# Mutating a minibinder against a Geobacteraceae STAS domain-containing protein

The target is a STAS domain-containing protein from Geobacteraceae.

Target sequence: MGKKVFVNKANITLEGPLTVERAKELHLLLVERLDGMPEQAGGAAIDLCRVDDIDACGCQLLALFLENLKRRGAAPMLTAAPAAVRERIVTLGFGELLALQPEP

Starting minibinder: SVSEEEFWANMGNVDGGIPVIVFILQNAESEEERIKAVEKALRKLKRKYKKDPKKYKARAEEFISIVEGFDFEDEEFRERLKKAIEELKKAL

Modelled complex:
């Protein structure tokens, strides 16, 4: 009898401003999400649809979060970023580092 | 926690090791730590900008805006910082 392997996907939702004013809170939130995701064998979608602002601090924290997920074996991806947030990420020079996907 | 230490340990693997300057300004234990972080970030940002101006111009401008808005207690550092920022602005 063969063992079934299930591909787990995590959906991580972020909301509100990803900016300097929330840096301490964002850091704690991201660490909590890492603590809740032991080894992963699948994708992790980081949904940005409810994010309404981002600055360089937010971009750096996100990049660190993605790197931590990669180091734990997950395949993280940012999804559903609003147009203004996507443009800000690109303008700040984080487009490649954060691997933004084309969205409608 | 281990996740907290792991989170920051990956800074060197991301963003060329440029510190998250605003986080450090808000959470450092002392003015001296804040000063060290700003000076380290300035050195790295200037180096990265020289190699890839298009990638780092807007980031440098935001860094300047954040640091100029922060109330450092050390008057001598304020003067050094003002000069260093002026030089960075000329390079942008």
């Amino acid at each position: 009898m063969g063992k079934k392997v299930f591909v787990n996907k995590a959906n991580i939702t972020l909301e509100g401003p990803l900016t300097v004013e929330r840096a301490k809170e964002l850091h704690l939130l991201l660490v909590e999400r890492l603590d809740g995701m032991p080894e992963q064998a699948g994708g992790a979608a980081i949904d940005l649809c409810r994010v309404d602002d981002i600055d360089a601090c937010g971009c750096q924290l996100l990049a660190l979060f993605l790197e931590n997920l990669k180091r734990r074996g997950a395949a993280p991806m940012l999804t559903a970023a609003p147009a203004a947030v996507r443009e800000r990420i690109v303008t700040l020079g984080f487009g490649e580092l954060l691997a933004l996907q084309p969205e409608p | 926690s281990v996740s907290e230490e792991e989170f920051w340990a990956n800074m060197g693997n991301v963003d060329g090791g440029i510190p998250v300057i605003v986080f450090i300004l808000q959470n450092a234990e002392s003015e001296e730590e804040r000063i060290k972080a700003v000076e380290k970030a300035l050195r790295k940002l200037k180096r990265k900008y020289k190699k890839d101006p298009k990638k780092y111009k807007a980031r440098a401008e935001e860094f300047i805006s954040i640091v100029e808005g922060f109330d450092f207690e050390d008057e001598e550092f304020r003067e050094r910082l003002k000069k260093a920022i002026e030089e960075l602005k000329k390079a942008l």

All structures and outcomes here come from computation, with nothing measured in the laboratory.

## 1. V20G

The first variant removes the side chain of binder Val20, a loop residue resting against target Cys57 and Gln60. The modelled interface deteriorates, so the starting design remains the parent sequence, the best so far and the basis for the next variant. Gly20 makes no lasting contact, and binder Asp15 and the Pro19 backbone both lose their hydrogen bonds to target Gln60. Valine probably steadies the loop as well as filling space.

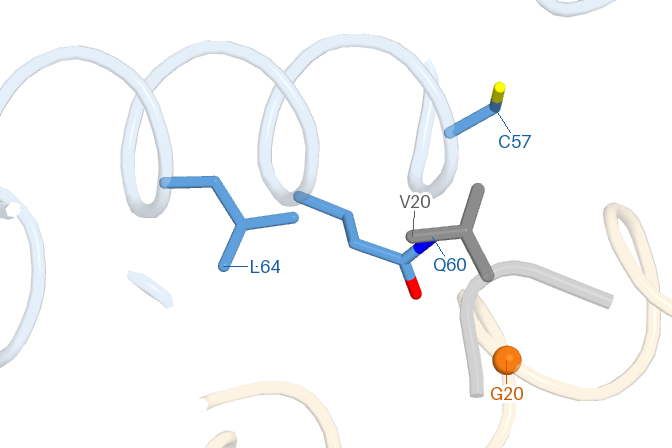
V20G, with the old side chain in gray, the new residue in orange, and target Cys57, Gln60 and Leu64 in blue. The close-ups each come from a single predicted structure, whose polar contacts are dashed; the text follows the consensus of the predictions, so the two can differ.

## 2. N10F and E62D

In the binder's first helix, Asn10 touches target Glu67 and hydrogen-bonds to Asn68. Binder Glu62, in the fourth helix, lies against target Asp55, Ala56 and Leu92, with a hydrogen bond to the Ala56 backbone and a salt bridge to Arg88. Mutating both is expected to hurt. The binder cannot be placed reliably, so there are no contacts to show whether the bulky ring or the shorter acid is responsible.

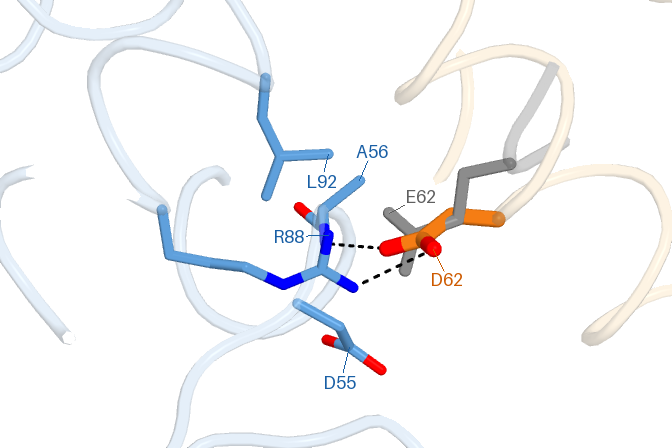
E62D beside target Asp55, Ala56, Arg88 and Leu92.

## 3. P19L and R59M

Binder Pro19 hydrogen-bonds through its backbone to target Gln60, while Arg59, in the binder's fourth helix, leans on target Phe94. With both replaced, the modelled interface deteriorates and the binder's position becomes uncertain. Losing proline may loosen the loop, but that cannot be separated from losing the arginine.

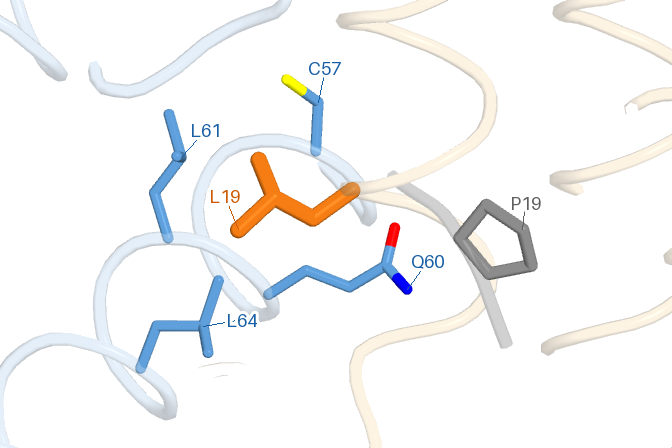
P19L overlaid on the parent's pose, with target Cys57, Gln60, Leu61 and Leu64.

## 4. V22A and D71E

Val22, in the binder's second helix, contacts the target's Val20 and Cys57, whereas binder Asp71 sits in a loop with no regular partner on the target. The modelled interface improves, and both mutations enter the parent sequence. Ala22 keeps the same two partners, and binder Asn10 gains packing and a hydrogen bond with target Arg71. A smaller residue at 22 may let the binder settle more comfortably, although D71E could also contribute.

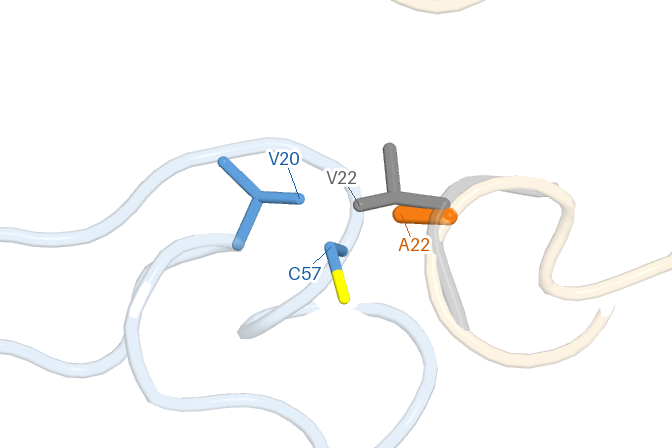
V22A facing target Val20 and Cys57.

## 5. E6R and E62Q

Both of these binder glutamates form salt bridges, Glu6 from the first helix to target Arg72 and Glu62 to target Arg88. Replacing them leaves the modelled interface about as good as before, and the parent sequence is kept. Arg6 only grazes target Asn68, Gln62 rests on target Ala56 and Leu92, and binder Asn10 lets go of target Arg71. A new salt bridge from binder Lys55 to target Glu96 may compensate, or the original bridges may be worth little.

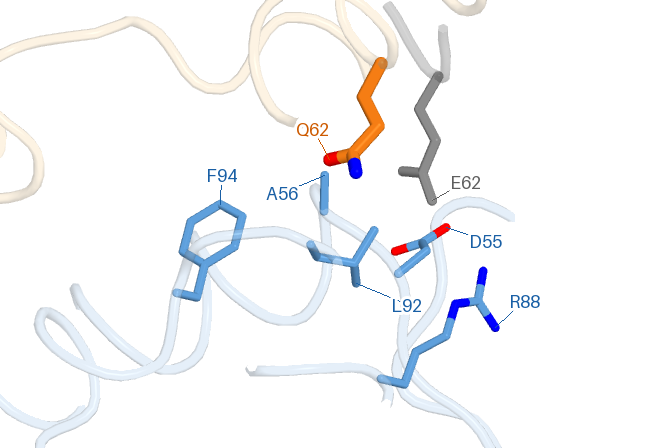
E62Q among target Asp55, Ala56, Arg88, Leu92 and Phe94.

## 6. S1V and N27M

At the binder's N-terminus, Ser1 hydrogen-bonds to target Asp35, and in its second helix Asn27 just reaches target Lys24. This pair of mutations is expected to hurt badly. No dependable arrangement of the complex emerges, so contacts cannot explain the loss. Each mutation puts a hydrophobic group near a charged target residue, which may be unfavorable in either place.

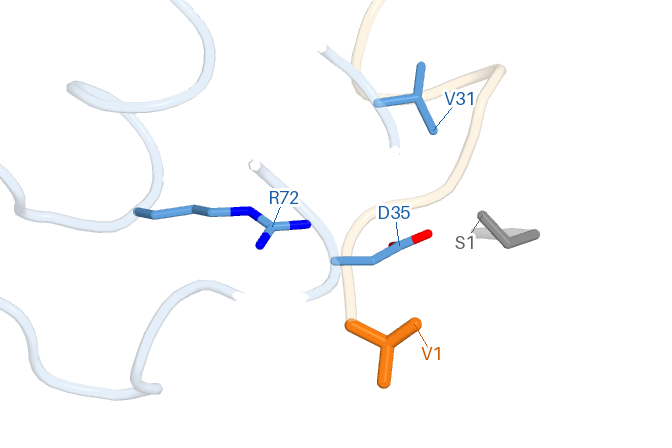
S1V superimposed on the parent's pose, near target Val31, Asp35 and Arg72.

## 7. F7M and E62S

Phe7, in the binder's first helix, nestles among target His27, Leu30, Val31, Leu61, Leu64 and Phe65, while binder Glu62 engages target Asp55, Ala56 and Arg88. The modelled interface deteriorates when both change. Met7 reaches target Leu34 but misses Leu61 and Phe65, and neighboring binder Trp8 loses target His27 and Leu64. Ser62 finds a hydrogen bond to the target's Leu92 backbone. A flexible methionine plausibly fills this hydrophobic patch less well than a ring, though the serine may share the blame.

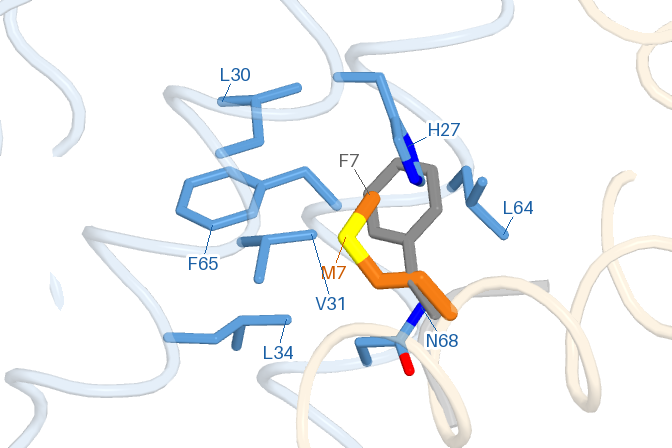
F7M with target His27, Leu30, Val31, Leu34, Leu64, Phe65 and Asn68.

## 8. I18G and F23Y

The backbone of binder loop residue Ile18 hydrogen-bonds to target Gln60, and Phe23, in the binder's second helix, covers target Ala23, Lys24 and His27. Here the modelled interface deteriorates sharply. Gly18 loses its hold, Tyr23 no longer meets target His27, and binder Asp15 parts from target Gln60 and Leu97. Glycine may make the loop too mobile, or the added hydroxyl may displace the ring; this variant cannot distinguish the two.

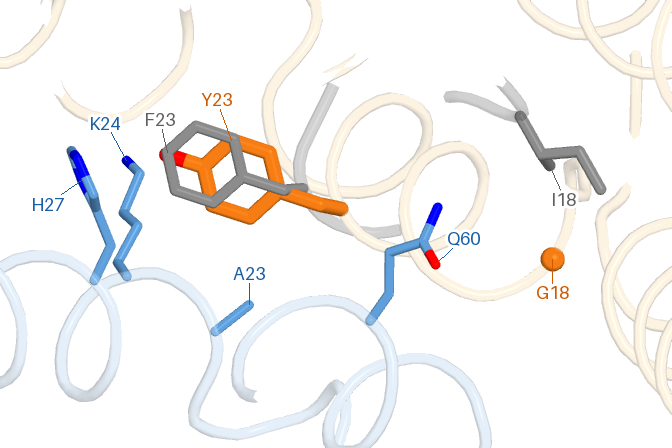
F23Y and I18G with target Ala23, Lys24, His27 and Gln60.

## 9. A22G

Binder Ala22 sits against target Val20 and Cys57, and this mutation removes its methyl group. The modelled interface improves greatly, so Gly22 joins the parent sequence. Glycine itself only brushes those residues, but binder Gln26 now hydrogen-bonds to the target's Val20 backbone, binder Asn27 meets target Lys24, and binder Ala58 meets target Thr91. Although glycine usually costs a helix some stability, even a methyl here seems to act as a spacer that holds the surrounding surfaces apart.

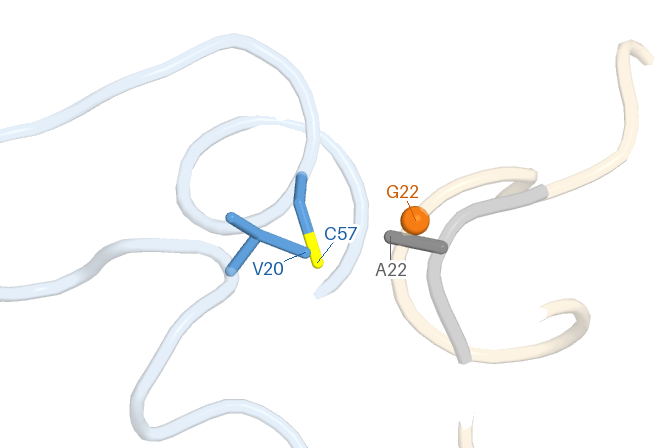
A22G opposite target Val20 and Cys57.

## 10. V20P

In the new parent sequence, binder Val20 touches target Cys57, Gln60 and Leu61. Proline in its place is expected to hurt. Pro20 retains only Gln60, and binder Met11 comes away from target Leu64. Since glycine also does poorly here, the site probably depends on valine's branched hydrophobic shape, which neither replacement supplies.

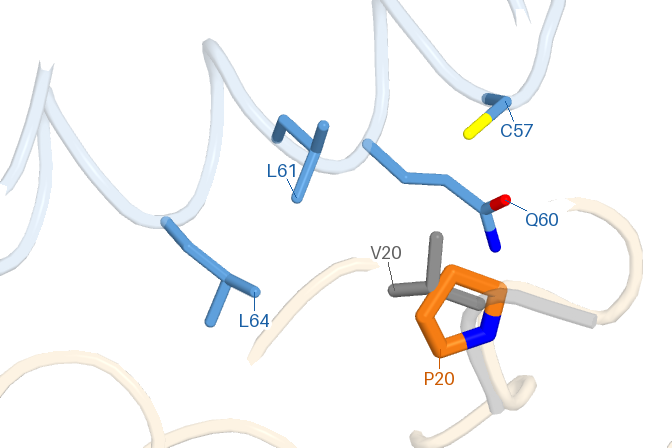
V20P next to target Cys57, Gln60, Leu61 and Leu64.

## 11. E62D

This mutation shortens binder Glu62, which bonds to target Arg88 and the Ala56 backbone while lying near the like charge of Asp55. The modelled interface holds level, and the mutation is not adopted. Asp62 still touches Ala56 and stays near Asp55, but loses both polar bonds, suggesting that they add little. That points toward N10F as the problem in variant 2, although the parent sequence has since changed.

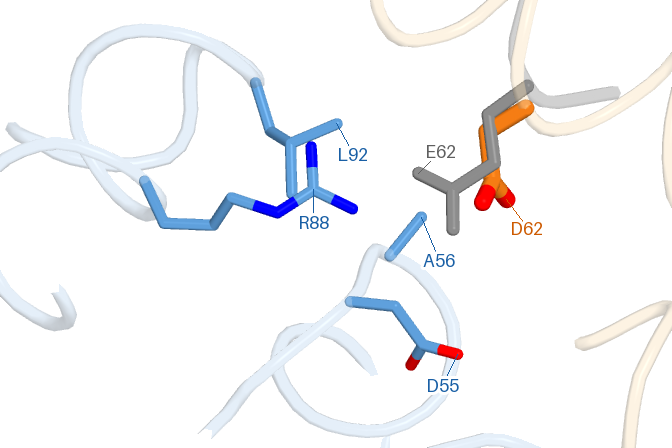
E62D and the surrounding target residues Asp55, Ala56, Arg88 and Leu92.

## 12. D15V

From the binder's loop, Asp15 hydrogen-bonds to target Gln60 and touches Leu97. With valine there, the modelled interface deteriorates severely. Val15 contacts Gln60, but its side chain cannot hydrogen-bond. Binder Ile18 also loses its bond to Gln60, and binder Val20 shifts from target Cys57 and Leu61 to Leu64. The aspartate likely holds the loop in register, and a few new contacts elsewhere do not make up for it.

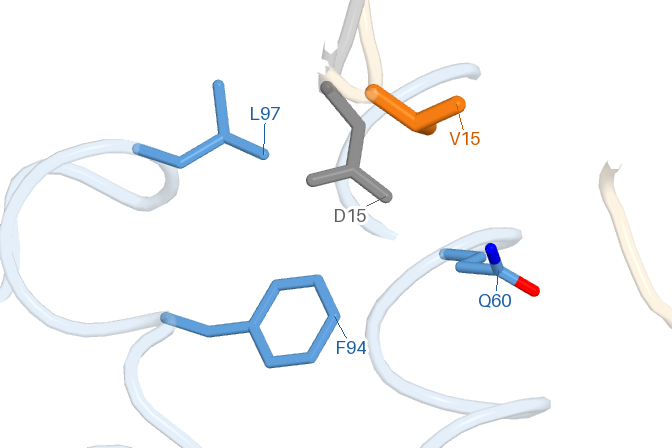
D15V with target Gln60, Phe94 and Leu97.

## 13. S3R and G22A

Ser3, in the binder's first helix, hydrogen-bonds to target Asp35 and Arg72, while binder Gly22 skims target Val20 and Cys57. Together the mutations are expected to hurt a great deal. Arg3 forms a salt bridge with Asp35 but approaches the positive Arg72. Ala22 presses on its former partners again, while binder Val20 loses target Leu61 and binder Asn27 loses target Lys24. The spacer may be back, though this variant alone cannot exclude charge repulsion.

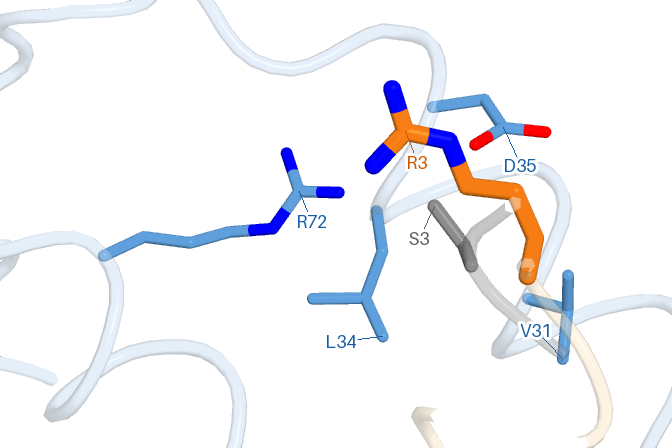
S3R near target Val31, Leu34, Asp35 and Arg72.

## 14. S3R

Now binder Ser3, the partner of target Asp35 and Arg72, is mutated alone. The change is expected neither to help nor to hurt, and the parent sequence stands. Arg3 makes only glancing contact with target Val31 and Asp35, binder Glu6 loses its bridge to target Arg72, and binder Phe7 gains target Leu34. Because arginine is tolerated by itself, the restored methyl at binder position 22 is the likely cause of the previous loss.

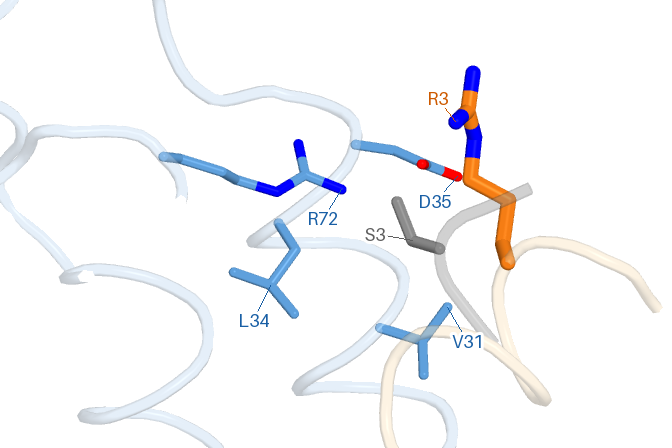
S3R alongside target Val31, Leu34, Asp35 and Arg72.

## 15. P19K

Binder Pro19, whose backbone bonds to target Gln60, becomes a long, flexible lysine. The modelled interface deteriorates markedly. Lys19 reaches target Phe94 and Leu97, but the backbone bonds from binder positions 18 and 19 to Gln60 disappear, and binder Val20 leaves target Cys57 and Leu61. Proline's ring probably maintains the loop shape on which these contacts depend.

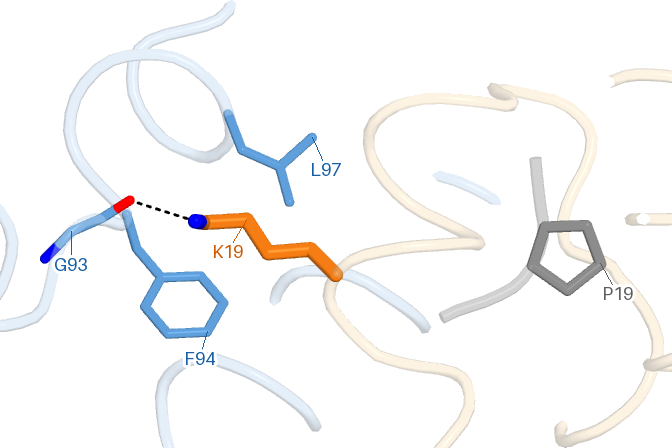
P19K with the parent binder laid onto the new pose, near target Gly93, Phe94 and Leu97.

## 16. Q26E

Gln26, in the binder's second helix, hydrogen-bonds to the backbone of target Val20. Exchanging its amide for a carboxylate makes no appreciable difference to the modelled interface, so glutamine stays. Glu26 cannot donate that bond and finds no stable partner, while binder Glu62 shifts its packing from target Ala56 to Leu92. The bond appears dispensable, and so is unlikely to be the main benefit of A22G.

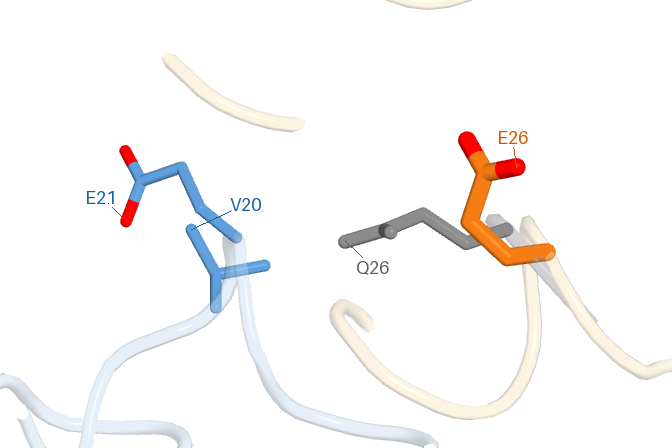
Q26E beside target Val20 and Glu21.

## 17. M11Q and V20P

Met11, in the binder's first helix, lies on target Leu64, and binder Val20 contacts target Cys57, Gln60 and Leu61. The double mutation is expected to hurt. Gln11 still reaches Leu64, but Pro20 again keeps only Gln60. V20P alone gives a similar outcome, so proline probably accounts for the loss, with no evident rescue by glutamine.

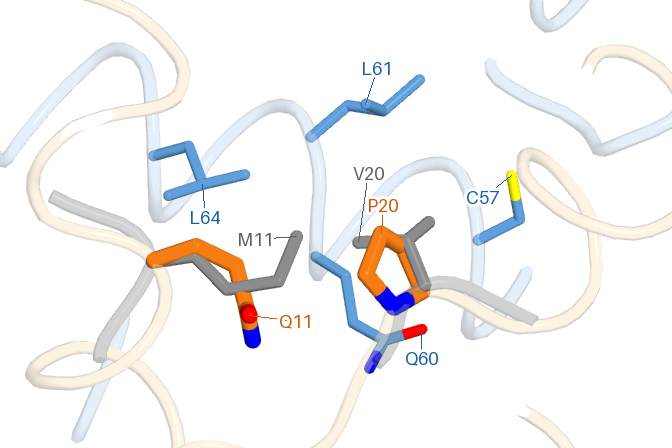
V20P and M11Q with target Cys57, Gln60, Leu61 and Leu64.

## The final design and what the target wants

The best design is variant 9, which carries V22G and D71E relative to the start. Its modelled interface is much improved and is predicted with confidence.

Final sequence: SVSEEEFWANMGNVDGGIPVIGFILQNAESEEERIKAVEKALRKLKRKYKKDPKKYKARAEEFISIVEGFEFEDEEFRERLKKAIEELKKAL

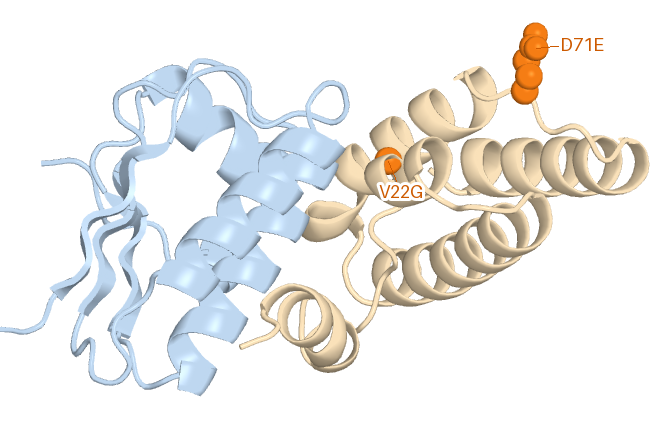
The final complex, with the target in pale blue, the binder in pale orange, and the V22G and D71E sites as orange spheres.

The predictions favor a binder whose first helix lays aromatic side chains, Phe7 and Trp8, on the target surface around His27, Leu61 and Leu64. That reading rests mostly on contacts, since Phe7 is changed only in a pair and Trp8 is untested.

The evidence is firmer for the binder loop around target Gln60. It does best with a hydrogen-bond acceptor at Asp15, a constrained backbone at Pro19, and a branched hydrophobic Val20 against target Cys57 and Leu61. At binder position 22, facing target Val20 and Cys57, glycine is favored, apparently because it lets neighboring residues close in.

The polar contacts of binder Ser3, Gln26 and Glu62 are more forgiving, each tolerating a replacement without gain. What the predictions advise against is adding a side chain at binder position 22, or giving up the loop's hydrogen bonds to target Gln60 in exchange for new packing elsewhere.